The target was a DUF600 domain-containing protein from Pseudomonas, with the sequence: MKEQLEILNSLAALIYEEAPNACEEIVYKAELDLDEGWVESSFSYSKNGVRHSDFLSDSCEVGVSALVSKLNEHMFQHTGGRWRCFVMKFDRDFEVSTDFEY

The starting nanobody, numbered sequentially along its chain, was: QLQLVESGGGLVQPGGSLRLSCEASGSTSSILLAAWYRQAPGKQRELVAPISGHSKTNYADSVKGRFTISRDNAKNTVYLQMNSLRPEDTAIYYCAALVVLLDGATFHWGKGTPVTVSS

This is the structural model for those sequences.
Amino acid sequence: MKEQLEILNSLAALIYEEAPNACEEIVYKAELDLDEGWVESSFSYSKNGVRHSDFLSDSCEVGVSALVSKLNEHMFQHTGGRWRCFVMKFDRDFEVSTDFEY
Amino acid sequence: QLQLVESGGGLVQPGGSLRLSCEASGSTSSILLAAWYRQAPGKQRELVAPISGHSKTNYADSVKGRFTISRDNAKNTVYLQMNSLRPEDTAIYYCAALVVLLDGATFHWGKGTPVTVSS
């Protein structure tokens, strides 16, 4: 329970630190391959009204992938559900939303 | 339970300076993202600046070059240095910690510290 919240807050910090300064919106999406155990990440942001897609740095991608996999397993053990997609969004007011797609 | 206590507000003349402090108690491992907000009478609360654990930040346009956010992780404290203050900076200033939950995110808010800029 407490570990799931630590994972979520670590994810939020890593994603926020990866984005360029002065972004209006940040979107991180993880797609999980449940058969192979892979995590595919996509990362985008808006700056000056323009959307950009970018790659995470190698160190950030390793950290985020590990955290996403750990979160998925912890939620499965707690809820019995296995989501295949995770989305985290920051808006321009520094508010964060999460979404899980099963 | 997480508690945030702001201090350092008060009355100051235009052009003056104040340093706000926000001390957190309770759980320190869950406070990776913090921010200062402000709310003037009759206005919506607005983001002044967030700060990450590695001191990344992003300032509102209205305060760029005048305000500096910083943190001291050993003291579990976030600071807002406010220079060249203007009457438009008059507001209640709130410290906030972002907490991401399974069903969304929320802020843990301090009680606020009032700042009045008046001659």

All structures and effects on binding were computed from a model of the interface, and none was measured.

The first round swapped the binder's Leu98 to His in CDR3, and the prediction suggested poorer binding. Leucine had rested against the target's Phe94 and Val96, whereas the variant could not be placed reliably. A polar imidazole probably suited these nonpolar strand residues less well.

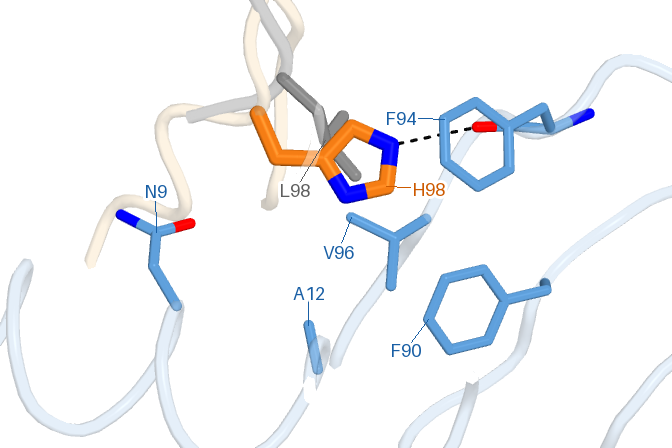
Binder Leu98 to His, with the old side chain gray, the new one orange and target residues, including Phe94 and Val96, blue. The close-ups each come from a single predicted structure, whose polar contacts are dashed; the description keeps to bonds found in a majority of the models.

What swapping Leu33 to Glu in CDR1 did was sharply reduce predicted binding. Leucine had touched the target's Ala12, Ala13, Tyr16 and Phe94, bridging helix and strand. No dependable complex emerged with glutamate, plausibly because burying a charge there was costly.

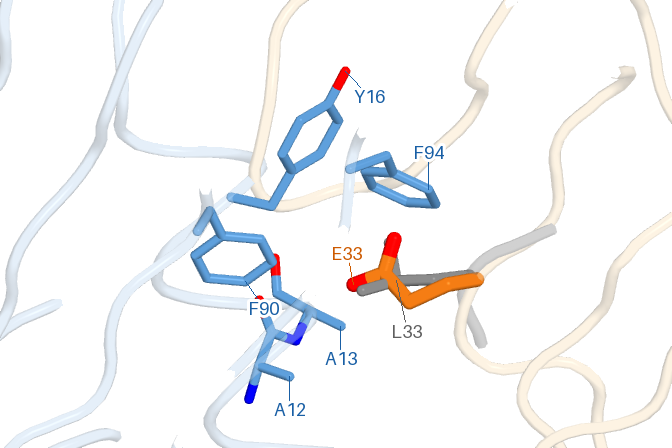
Binder Leu33 to Glu, overlaid on the earlier pose beside target Ala12, Ala13, Tyr16 and Phe94.

In CDR3, Leu102 to Tyr greatly lowered modelled binding. Leucine had fitted against the target's Gln4, Leu8 and Met75. The variant's placement was uncertain, and the rigid, hydroxyl-tipped ring may have been too large for the site.

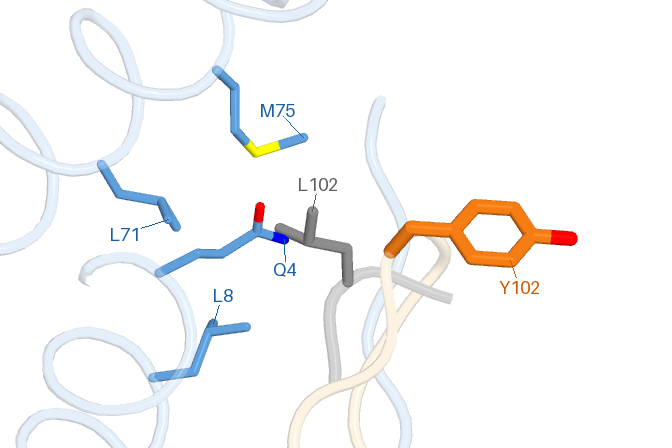
Binder Leu102 to Tyr near target Gln4, Leu8 and Met75.

Following Val100 to Leu in the same loop, predicted affinity fell far below that of the best design so far, still the starting nanobody. Valine had contacted the target's Leu8, Asn9 and Val96, with a backbone hydrogen bond to Asn9. Leucine yielded no trustworthy arrangement despite being similarly nonpolar, which suggested a strict requirement for shape.

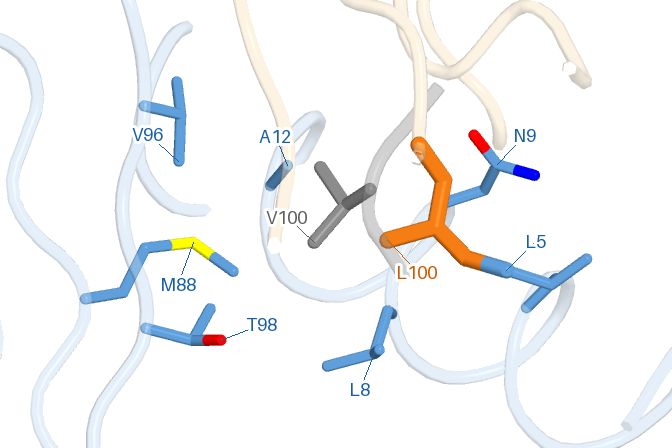
Binder Val100 to Leu among target Leu8, Asn9 and Val96.

Modelling Ala105 to Ser in CDR3 suggested much better binding. Alanine had simply touched the target's Val96. Serine kept that contact and hydrogen-bonded to the Val96 backbone through both its hydroxyl and its own backbone, probably fastening the loop to the target strand. A few contacts shifted elsewhere, and the swap was carried forward.

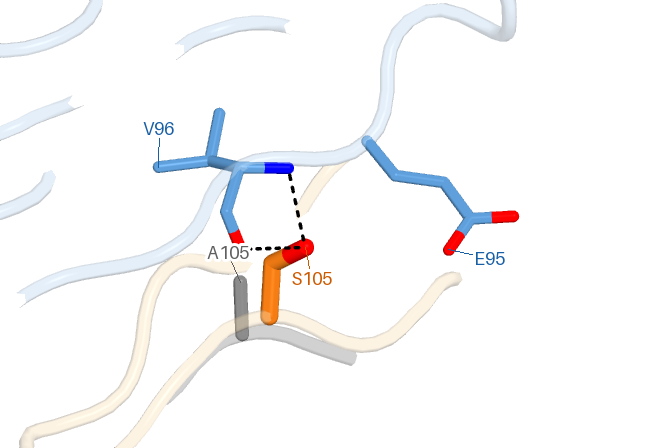
Binder Ala105 to Ser beside target Glu95 and Val96.

The computed effect of Pro50 to Val in CDR2 was a large reduction in binding. Proline had lain against the target's Phe94, and with valine the model found no convincing fit. Proline may have supplied both a compact surface for the aromatic ring and a useful backbone restraint.

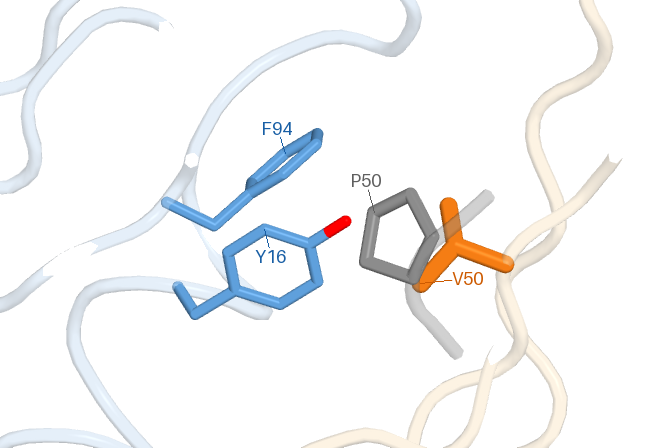
Binder Pro50 to Val near target Tyr16 and Phe94.

In the next round, Leu32 to Phe in CDR1 raised predicted binding. Leucine had reached only the target's Asn9 and Ala13. Phenylalanine also met Ala12, Tyr16, Phe90 and Val96, apparently filling a hydrophobic space between helix and strands, and its backbone hydrogen-bonded to Asn9. The binder's Leu33 surrendered some contacts, while its Ser29 and Ser30 gained hydrogen bonds to the target's Glu6 and Asn9, respectively. This swap was kept.

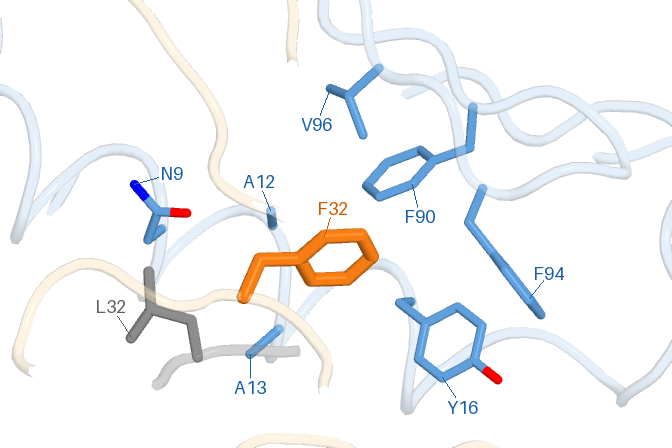
Binder Leu32 to Phe, with the old binder overlaid on the new pose, among target Asn9, Tyr16, Phe90 and Val96.

After the paired swaps Asn58 to Asp in CDR2 and Thr106 to Val in CDR3, expected affinity increased over the best design so far. Aspartate touched and hydrogen-bonded to the target's Asn21, as asparagine had by this stage, and neither residue at binder position 106 engaged the target consistently. The contacts did not explain the gain, and neither swap could be credited alone. Both were retained.

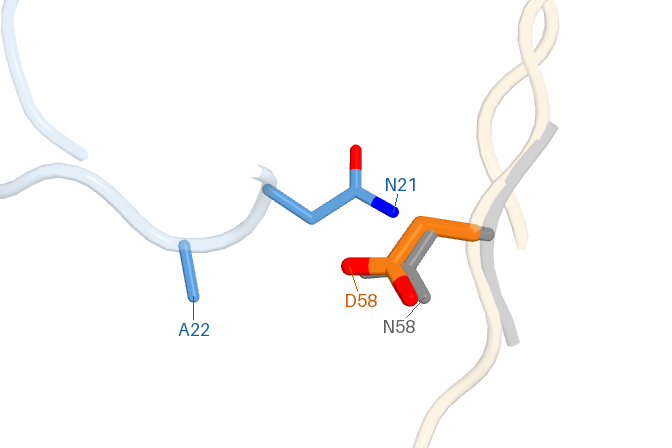
Binder Asn58 to Asp beside target Asn21 and Ala22.

The verdict on Val100 to Tyr with Leu102 to Asp was much poorer predicted binding. The binder's valine had adjoined the target's Asn9 and Val96, and its leucine the target's Leu8, Met75 and Phe100. The variant had no reliable docked position. Crowding by tyrosine, a charge on a nonpolar patch, or both could have been responsible.

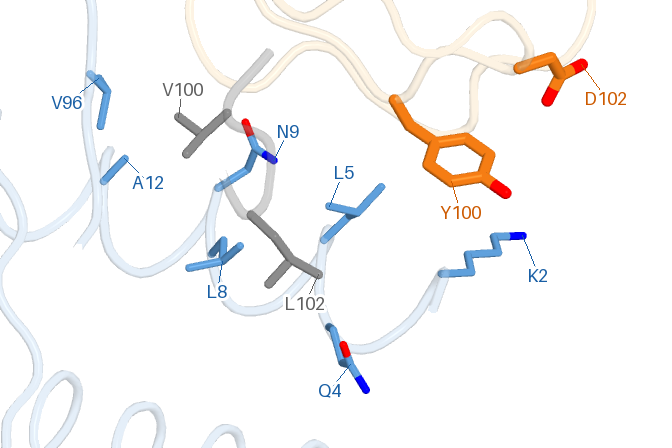
Binder Val100 to Tyr and Leu102 to Asp, overlaid on the earlier pose near target Leu8, Asn9 and Val96.

Evaluating Leu33 to Phe in CDR1 suggested much weaker binding in the model. Leucine had contacted the target's Tyr16 and Phe94, but phenylalanine kept only Phe94. Together with the glutamate result, this implied that the position needed moderate size as well as nonpolar character.

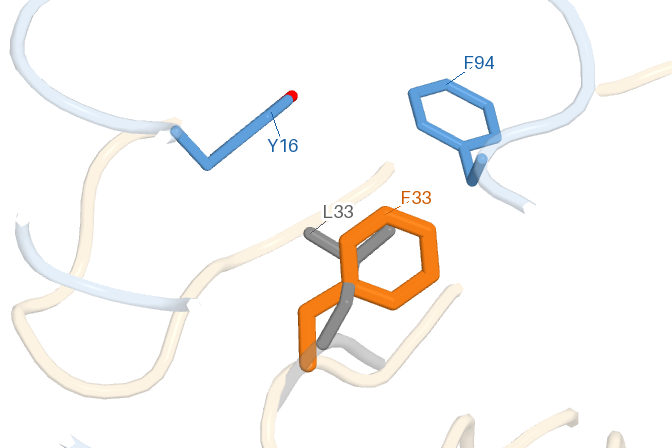
Binder Leu33 to Phe beside target Tyr16 and Phe94.

What reverting the binder's Phe32 to Leu did was markedly reduce computed binding. Leucine touched only the target's Ala12 and Ala13, giving up Asn9, Tyr16, Phe90 and Val96. This supported the view that the ring mattered because it reached across to the strands.

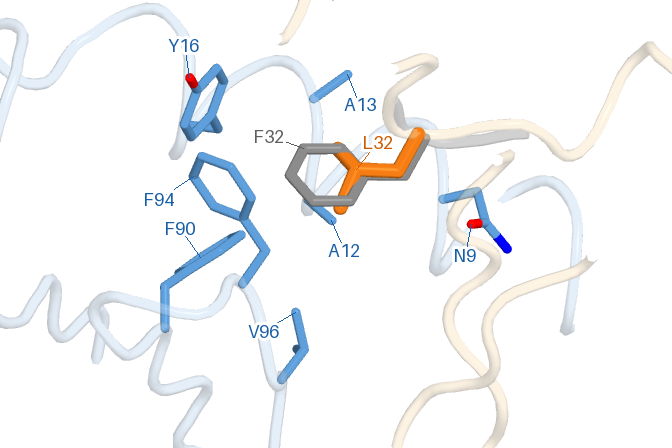
Binder Phe32 to Leu among target Ala12, Ala13, Tyr16, Phe90 and Val96.

Returning the binder's Ser105 to Ala lowered predicted binding. Alanine still touched the target's Val96 but lost the hydrogen bonds to its backbone, along with one that serine had by then formed to the target's Glu95. The hydroxyl again appeared to secure the loop.

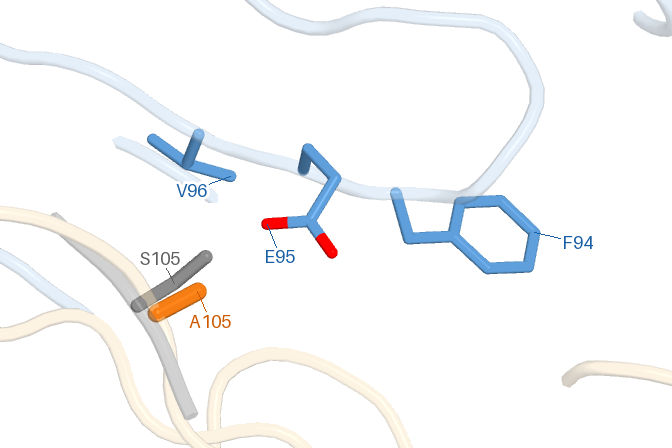
Binder Ser105 to Ala near target Phe94, Glu95 and Val96.

Modelled affinity following Val100 to Ser in CDR3 dropped steeply relative to the best design so far. Valine had nestled against the target's Asn9 and Val96, while the serine variant could not be positioned with confidence. Since larger replacements had also fared badly, the site seemed to prefer a compact, branched, nonpolar side chain.

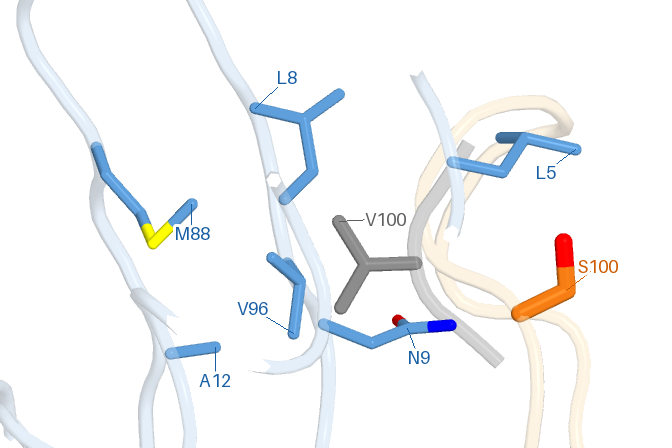
Binder Val100 to Ser among target Leu8, Asn9 and Val96.

For Phe107 to Asn in CDR3, the predicted result was far poorer binding. The ring had leaned on the target's Glu95, whereas asparagine made no lasting contact. The binder's Ser29 and Ser30 also lost their hydrogen bonds as its Leu33 and Ala35 gained contacts, so the ring may have helped set the nanobody's orientation.

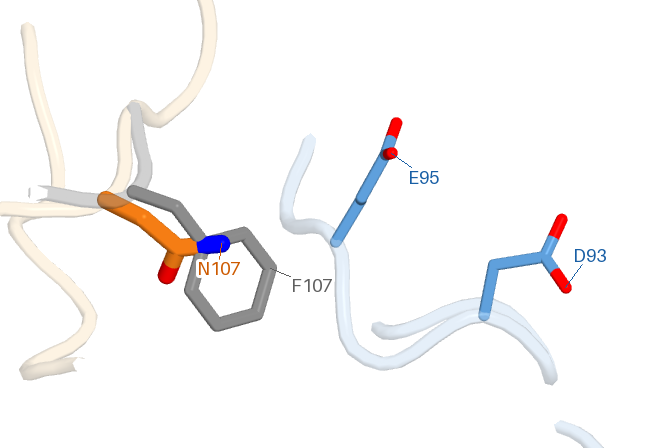
Binder Phe107 to Asn near target Asp93 and Glu95.

The calculation for Asp58 to Glu in CDR2 with Leu98 to Tyr in CDR3 suggested poorer binding. Glutamate still touched the target's Asn21 but hydrogen-bonded to its Tyr16 instead, and tyrosine met the target's Phe94 as leucine had. The redirected bond or the added bulk might have been the cause, but the round could not separate them.

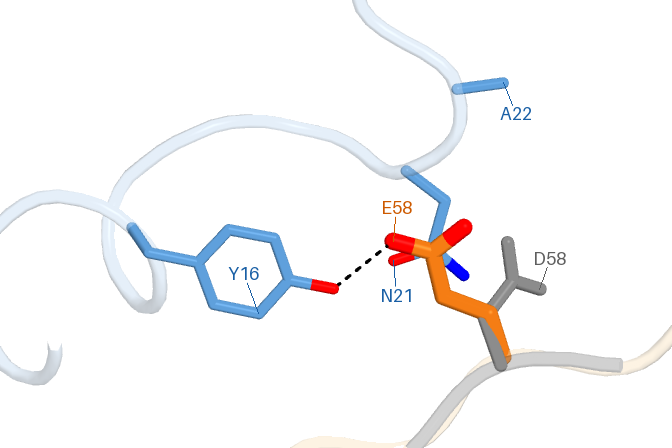
Binder Asp58 to Glu beside target Tyr16, Asn21 and Ala22.

The effect of swapping the binder's Ser105 to Ile was to cut predicted binding severely. Serine had hydrogen-bonded to the target's Glu95 and Val96, and isoleucine left the binding mode unresolved. Like alanine it lacked a hydroxyl, and its bulk may also have held the two backbones apart.

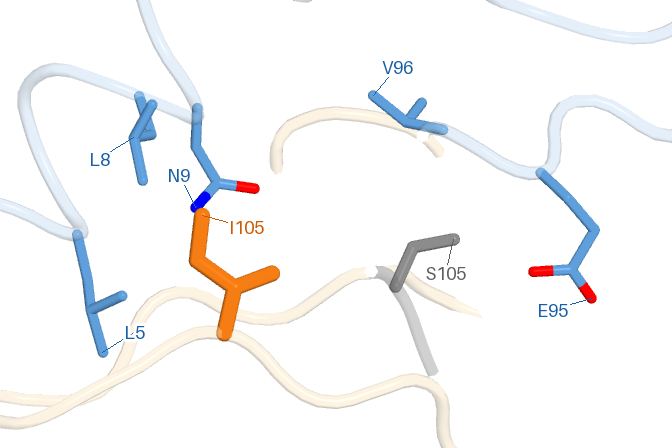
Binder Ser105 to Ile, overlaid on the earlier pose near target Glu95 and Val96.

Elsewhere in CDR3, Leu102 to Gly strongly lowered expected binding. The backbone hydrogen bond to the target's Thr98 survived, but contact with its Leu8, Met75 and Phe100 vanished. The backbone alone was apparently insufficient without an aliphatic side chain to cover that patch.

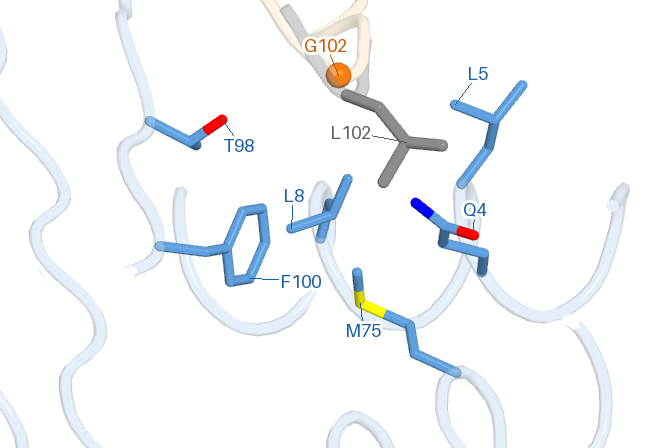
Binder Leu102 to Gly among target Leu8, Met75, Thr98 and Phe100.

The best design overall came from the eighth round and combined Leu32 to Phe, Asn58 to Asp, Ala105 to Ser and Thr106 to Val. Its interface was modelled with confidence, and its predicted binding far exceeded that of the starting nanobody.

Its sequence was: QLQLVESGGGLVQPGGSLRLSCEASGSTSSIFLAAWYRQAPGKQRELVAPISGHSKTDYADSVKGRFTISRDNAKNTVYLQMNSLRPEDTAIYYCAALVVLLDGSVFHWGKGTPVTVSS

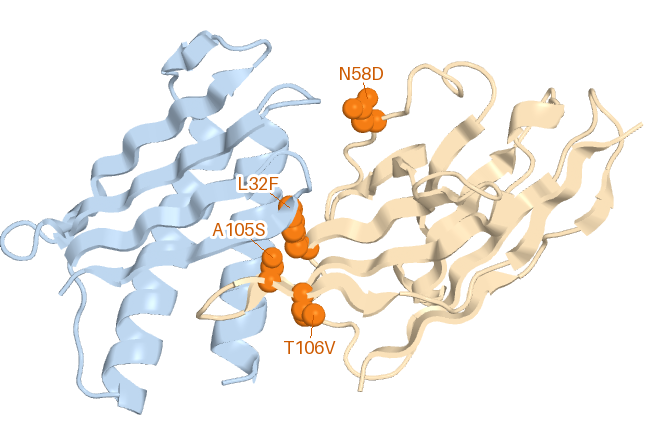
The final complex, with the target pale blue, the binder pale orange and side chains differing from the start as orange spheres.

Taken together, the predictions favored a binder that covered the target's helix and strand surfaces with closely fitted hydrophobic side chains. They preferred an aromatic ring at binder position 32, reaching from the target's Ala13 and Tyr16 to its Phe90 and Val96. The binder's Leu33, Pro50 and Leu98 gathered around the target's Phe94. In CDR3, a compact valine was favored at 100, leucine at 102 against the target's Leu8, Met75 and Phe100, and phenylalanine at 107 against its Glu95.

Among polar residues, the clearest preference was for a small hydroxyl side chain at binder position 105, bonded to the backbone of the target's Val96. The binder's Asp58 and Val106 were supported only as a pair, and the hydrogen bonds from its Ser52 and His54 to the target's Glu17 went untested. The predictions argued against polar or charged residues at binder positions 33, 98, 100 and 107, extra bulk at 33, 100, 102 and 105, trimming the side chain at 32 or 102, and exchanging the proline at 50 for valine.